Recognition of ribonuclease VapC by a minibinder

This site on ribonuclease VapC from Methanotrichaceae sets aromatic and aliphatic side chains among charged residues and exposed loop backbone. A binder must cover the nonpolar surface while compensating polar groups for the water they lose.

Target sequence: MIVLDTSALIDLFRGGEEVKGVIGGDVTTTIINYYEIFVGIRRYRSKTEEKFFRRFFSDIRILDFNLTAAERSSEIMARLMDLGISINAFDILISGIAVASGGETLMTKDRDFLSIAKVTELNIKVY

Starting 67-residue minibinder: KRTLLEILESAKDQNRDLIEAAEDRGFDAQADAGRAAVDKVENSDLDFGGKFLILSDAMNSIEDVLA

Backbone model:
């Protein structure tokens, strides 16, 4: 199961070379990524992007932030704090959701996830 | 559980179902646009985003008239 971060979702919409490599894989995303996409859609009022993502998200699983995800996220945050590493809270929540849901790979352009990779079993592909 | 490839195939199949429904109700212009969209997707080297957008726009157009 491949978890697409917000940057990877945007590349699906706009086209990108690295996204071609996941076309045969089992793709999903998190409720946090859904939120981030729709903040952008509502702010810039892109009807084309809204139609794309409303239909796309109806075709994939959207992984919820449940109690297990909260537990995994808090463990990740505590480990990063112990290392003195400061990371965006949403990136930590996304990672906790991916771990809690049995996500094998998280795909992102955000290099901050390299720090998260140090404290989790999640295979993080930064491209 | 779906791959991006299975999502594209499902969108083509959904378009074909909507095309038939549009024809049955006399919405020939929308049915023709739906066929052109599926044909373009099958005969192009567009990436996932390009193909899915074409299929989505055609489905939305048909769904609007069937509503």
């Amino acid at each position: 199961m491949i978890v697409l971060d917000t940057s990877a979702l945007i590349d699906l919409f706009r086209g990108g070379e690295e996204v071609k490599g996941v076309i045969g894989g089992d793709v999903t995303t998190t409720i946090i990524n859904y939120y981030e996409i729709f903040v952008g859609i509502r702010r810039y009022r892109s009807k084309t992007e809204e139609k794309f993502f409303r239909r796309f998200f109806s075709d994939i699983r959207i992984l919820d932030f449940n109690l297990t995800a909260a537990e995994r996220s808090s463990e990740i945050m505590a480990r990063l704090m112990d290392l003195g590493i400061s990371i965006n809270a949403f990136d930590i929540l996304i990672s906790g959701i991916a771990v809690a849901s049995g996500g094998e790979t998280l795909m992102t352009k955000d290099r901050d996830f390299l720090s998260i990779a140090k404290v989790t079993e999640l295979n993080i592909k930064v491209y | 559980k779906r791959t991006l490839l299975e999502i594209l195939e499902s969108a083509k199949d959904q378009n074909r179902d909507l095309i038939e429904a549009a024809e049955d109700r006399g919405f020939d212009a929308q049915a023709d646009a739906g066929r052109a969209a599926v044909d373009k997707v099958e005969n192009s080297d567009l990436d996932f985003g390009g193909k899915f957008l074409i299929l989505s726009d055609a489905m939305n157009s048909i769904e609007d008239v069937l509503a």

All structures and binding effects here are predicted, not measured. Each variant is made from, and compared with, the best binder so far, called the reference.

1. D47S and L53R replace an aspartate resting on target Gly15 and a leucine against target Thr48 and Phe52. With this pair, the binder ends up with better predicted binding, and the variant becomes the reference. Ser47 hydrogen-bonds to the target backbone at Gly15 and Gly16, and Arg53 at Phe13. Both plausibly satisfy exposed polar groups, though their contributions cannot be separated.

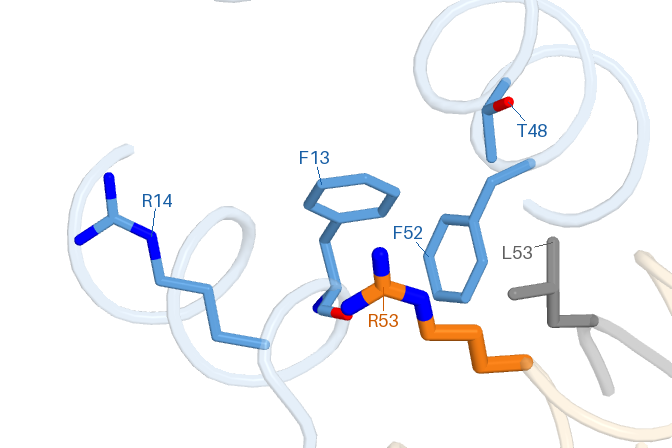
L53R, with the old side chain gray, the new one orange, and target Phe13, Arg14, Thr48 and Phe52 blue. Throughout, dashed lines are the polar contacts of just the one model drawn; the description keeps to bonds found in a majority of the models.

2. K1M changes the terminal lysine lying against target Asp26. When it comes to this mutation, modelled binding stays about where it was, and the reference stands. Methionine adds contact with target Met1, perhaps offset by binder Glu6 approaching the like-charged Asp26.

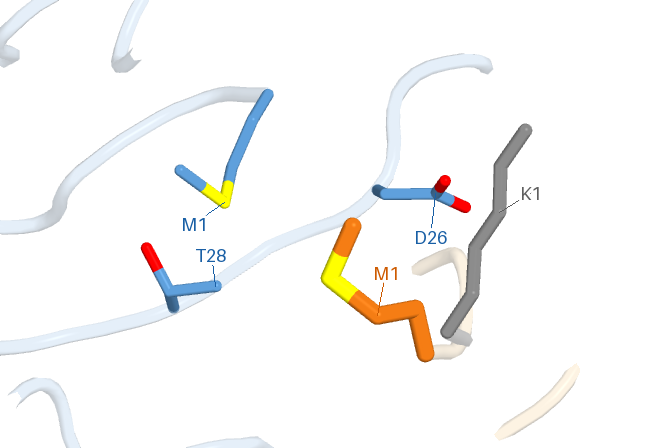
K1M beside target Met1, Asp26 and Thr28.

3. R2K alters an arginine that forms a salt bridge with target Asp59 while its backbone bonds to target Asp26 and Val27. The predicted verdict is a loss. Lysine keeps the bridge and the Val27 bond but gives up the Asp26 bond and the packing against Asp59, suggesting that charge alone is insufficient here.

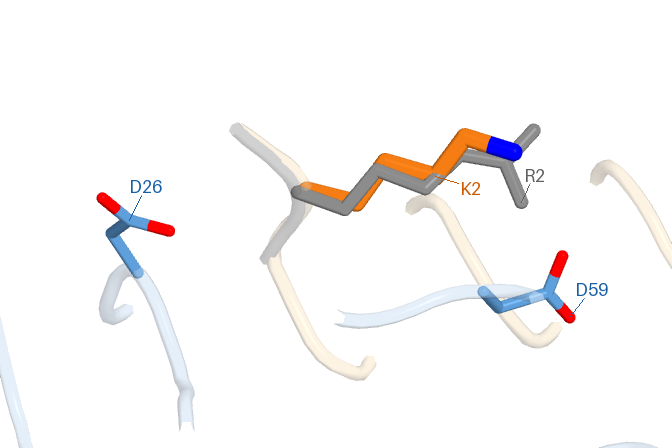
R2K near target Asp26 and Asp59.

4. R2N replaces the same arginine, and F48L a phenylalanine touching target Leu12, Glu18 and Phe56. As for these mutations, the binder is predicted to bind worse. Asn2 trades the salt bridge for a bond to the Asp59 backbone, and Leu48 touches only target Glu18 and Ile23. Lost charge pairing and lost aromatic contact may both contribute.

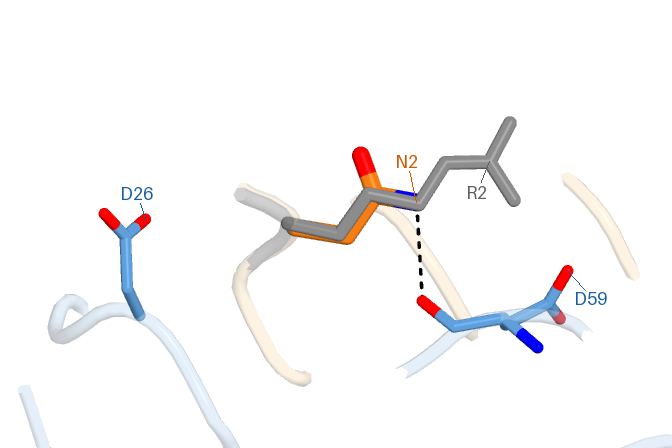
R2N near target Asp26 and Asp59.

5. I7K and S47T change an isoleucine against target Asp59 and the serine bonded to target Gly15 and Gly16. Here, computed binding gets worse. Thr47 keeps both bonds, while Lys7 pairs with Asp59 and contacts target Phe56 and Ile60. Partly burying a charge may cost more than the pairing returns, although threonine could share responsibility.

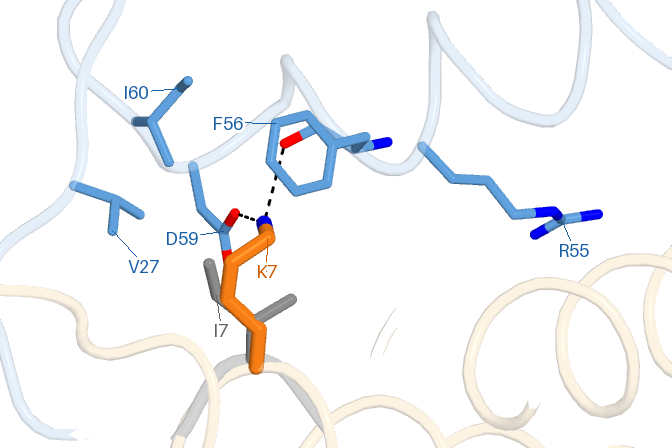
I7K among target Val27, Phe56, Asp59 and Ile60.

6. F52Y modifies the binder ring lying against target Phe52, Arg55 and Phe56, while N60T replaces an asparagine that touches target Lys51 and bonds to Arg55. The computed result is a loss. Tyr52 adds hydrogen bonds to target Asp59 and the Phe56 backbone, but binder Arg2 stops packing against Asp59, and Thr60 leaves Lys51. The new bonds may not repay the disturbance.

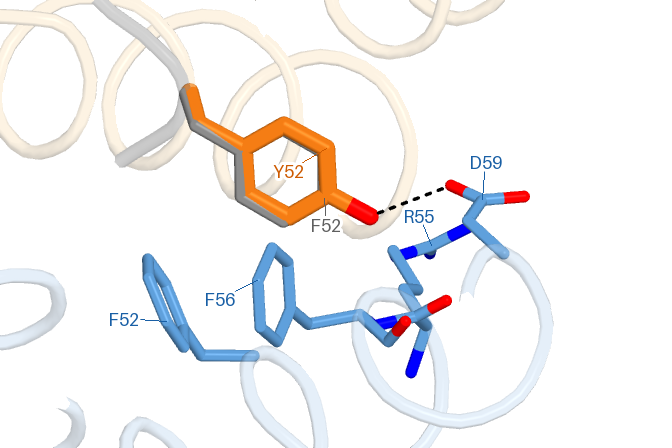
F52Y against target Phe52, Arg55, Phe56 and Asp59.

7. R2K and T3Y change the partner of target Asp59 and a threonine lying over target Gly24 and Gly25. The binder ends up far worse in predicted binding. No reliable bound arrangement emerges, so contacts cannot explain the result.

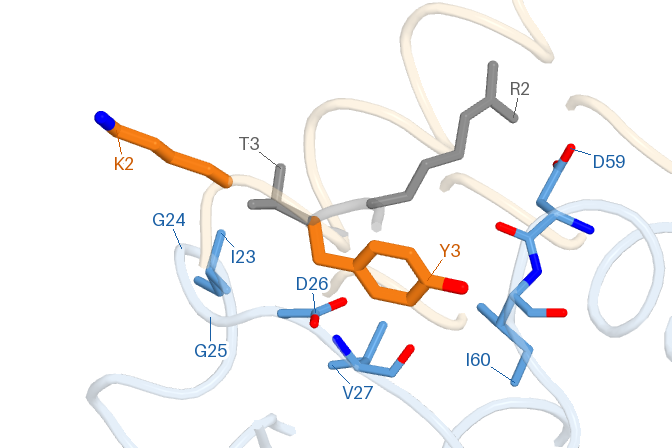
R2K and T3Y laid onto the earlier design's pose, near target Gly24, Gly25, Asp26 and Asp59.

8. G50K adds a side chain where glycine only grazes target Leu12 and Gly15. With this mutation, predicted binding gets better, and Lys50 enters the reference. It rests against Gly15, and binder Arg53 now reaches target Thr48. Added contact may help, as may replacing a flexible glycine within a helix.

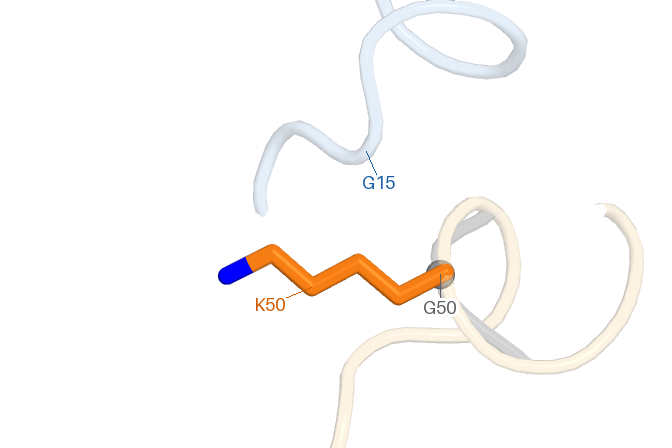
G50K beside target Gly15.

9. K1M and D57N replace a lysine now lacking any persistent contact and an aspartate that brushes target Thr48. The modelled verdict is a gain, and both are carried forward. Methionine meets target Met1 and Asp26, Asn57 remains peripheral, and binder Leu4 loses contacts. Because K1M alone is neutral on an earlier reference, removing the aspartate's charge may matter, but the contacts offer no clear explanation.

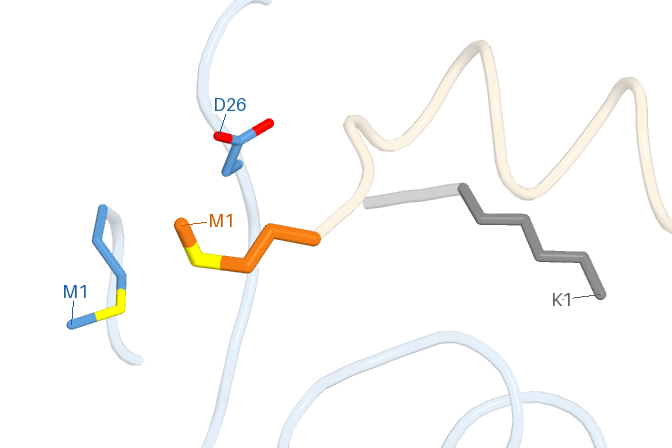
K1M near target Met1 and Asp26, with the old binder laid onto the new pose.

10. M1H and F52Y change that methionine and the ring against target Phe52, Arg55 and Phe56. As for this pair, the binder is expected to bind far worse. His1 loses target Met1, while Tyr52 bonds to target Asp59 and nearby backbone. Both variants containing Tyr52 fare poorly, hinting that its hydroxyl is costly to bury, though neither isolates it.

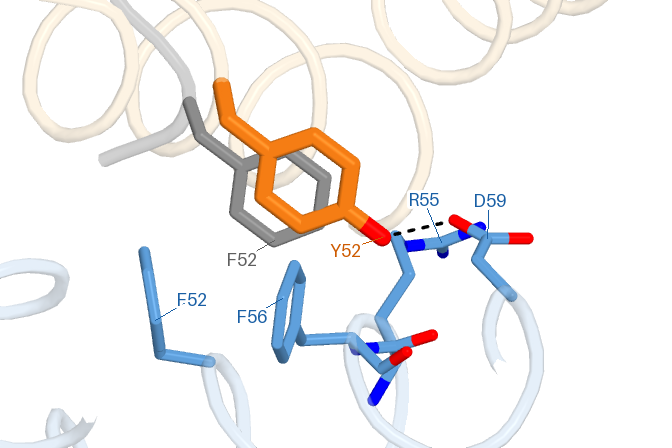
F52Y among target Phe52, Arg55, Phe56 and Asp59.

11. R2L and M59Q replace the arginine paired with target Asp59 and a methionine alongside target Arg55. In this case, modelled binding gets far worse. The binder cannot be placed with confidence. Leucine's inability to form a salt bridge is one possible cause.

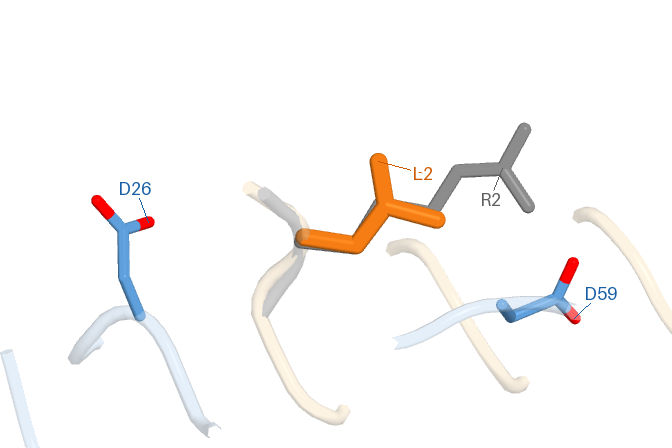
R2L near target Asp26 and Asp59.

12. M1S and N57T alter the methionine touching target Met1 and Asp26 and the asparagine skirting target Thr48. The prediction is a loss. Ser1 keeps only Asp26, and Thr57 has no lasting partner. Reduced terminal packing may contribute, even though binder Leu4 regains contacts.

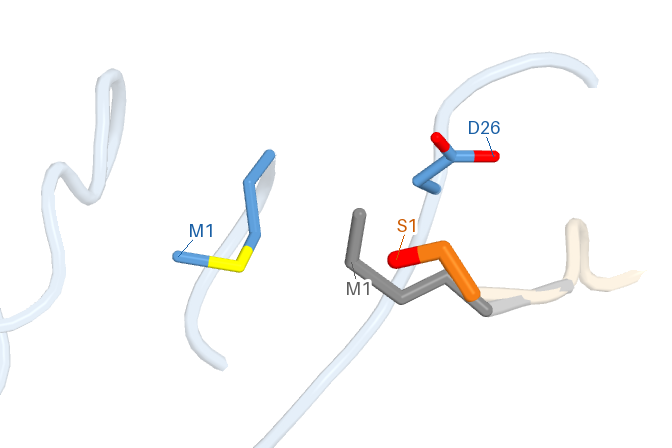
M1S beside target Met1 and Asp26.

13. R2K and K50Q change the residues contacting target Asp59 and Gly15, respectively. The binder is predicted to bind about as well as before, and the reference stands. Both new residues preserve the old contacts. Unlike in variant 3, lysine keeps the packing on Asp59, and the reference has no bond to target Asp26 to lose. This may explain the tolerance, unless Gln50 compensates.

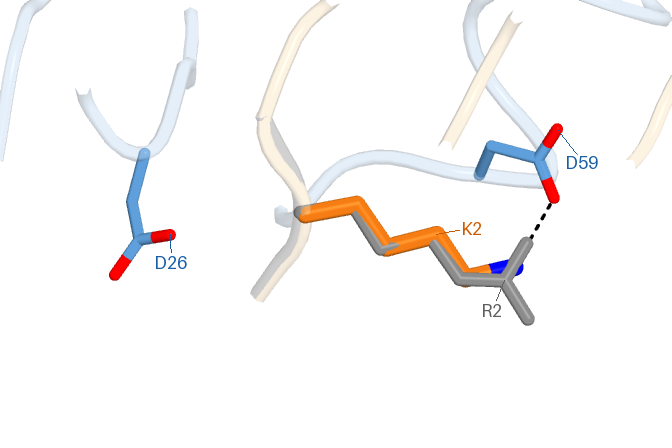
R2K beside target Asp26 and Asp59.

14. R2N and R53M replace two arginines, one paired with target Asp59, the other bonded to the backbone of target Phe13. When it comes to this pair, computed binding gets far worse. Asn2 bonds to the Asp59 backbone without a salt bridge, and Met53 lies against target Phe13, Thr48 and Phe52 without a hydrogen bond. These neutral contacts apparently cannot replace what the arginines supply.

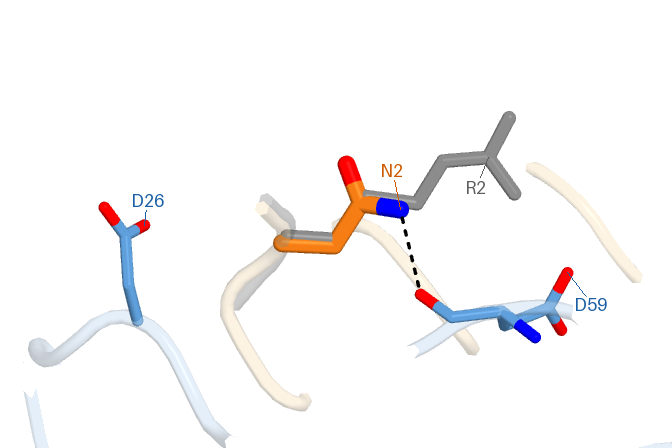
R2N beside target Asp26 and Asp59.

15. M1R and R2K change the methionine against target Met1 and the arginine engaging target Val27 and Asp59. The predicted verdict is a large loss. Arg1 sits near target Arg61, and Lys2 keeps its salt bridge but loses the backbone bond to Val27. Repulsion may be displacing the binder's terminus.

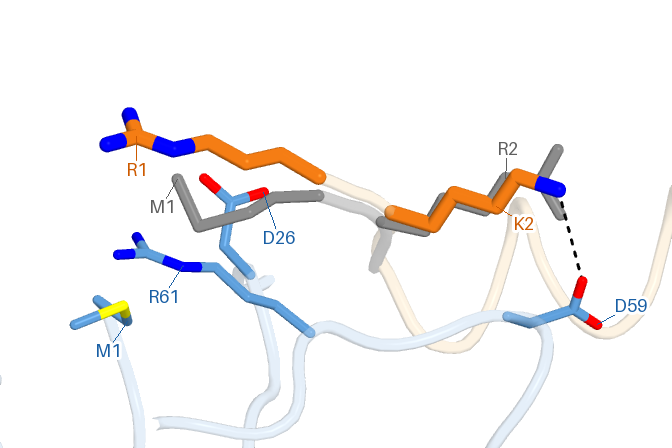
M1R and R2K among target Met1, Asp26, Asp59 and Arg61.

16. L4M and N60Y replace a leucine against target Val22 and Val27 and the asparagine contacting target Lys51 and Arg55. The binder ends up with far weaker modelled binding. Met4 keeps the same partners, whereas Tyr60 touches Lys51 but loses the hydrogen bond to Arg55. That loss is a plausible cause, although neither mutation is tested alone.

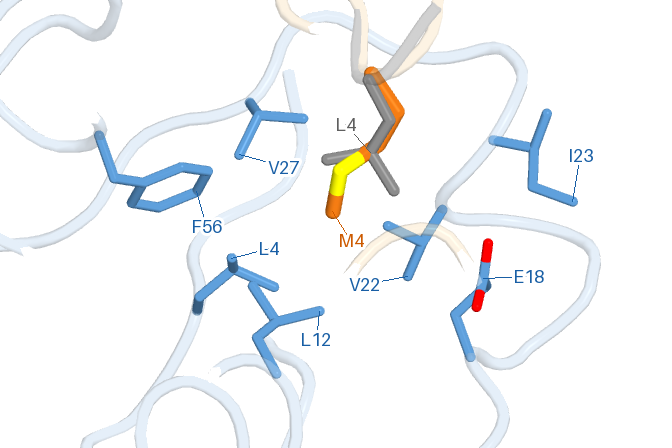
L4M among target Val22, Ile23, Val27 and Phe56.

17. F52L substitutes leucine for the binder ring spanning target Phe52, Arg55 and Phe56. With this single mutation, predicted binding gets far worse. Leucine reaches only target Phe52, suggesting that this patch needs the breadth of an aromatic ring as well as nonpolar character.

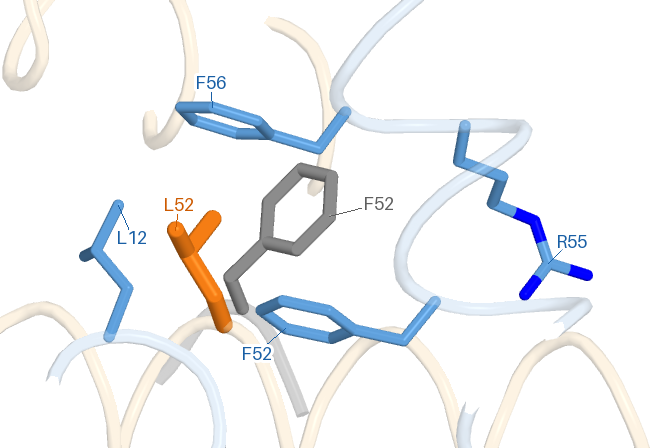
F52L among target Leu12, Phe52, Arg55 and Phe56.

The best design overall is variant 9, carrying K1M, D47S, G50K, L53R and D57N. It is predicted to bind far better than the start, with a confidently modelled interface.

Final sequence: MRTLLEILESAKDQNRDLIEAAEDRGFDAQADAGRAAVDKVENSDLSFGKKFRILSNAMNSIEDVLA

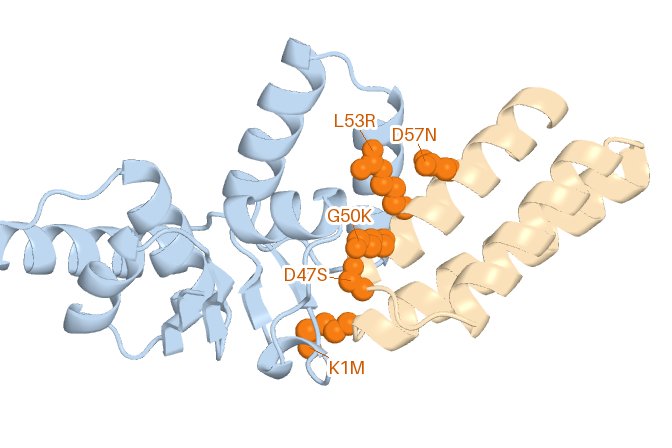
The final complex, with the target pale blue, the binder pale orange, and side chains that differ from the start as orange spheres.

The predictions favor a nonpolar centre with polar anchors around it. Binder Phe52 has the clearest support, covering target Phe52 and Phe56, with binder Leu4, Ile7 and Phe48 supplying further packing. Position 2 prefers a positive charge for target Asp59, with arginine more dependable than lysine. Binder Ser47 and Arg53 offer hydrogen bonds to exposed backbone, while Ser56, Asn60 and Glu63 engage target Arg55. Lysine is favored over glycine at position 50, and methionine at position 1 is favored together with Asn57.

The predictions argue against leucine at binder position 52. On the weaker evidence of paired mutations, they also disfavor tyrosine at 3, 52 or 60, a neutral residue at 2, lysine at 7, and arginine at 1 near target Arg61. Extra hydrogen bonds or salt bridges do not by themselves ensure better predicted binding.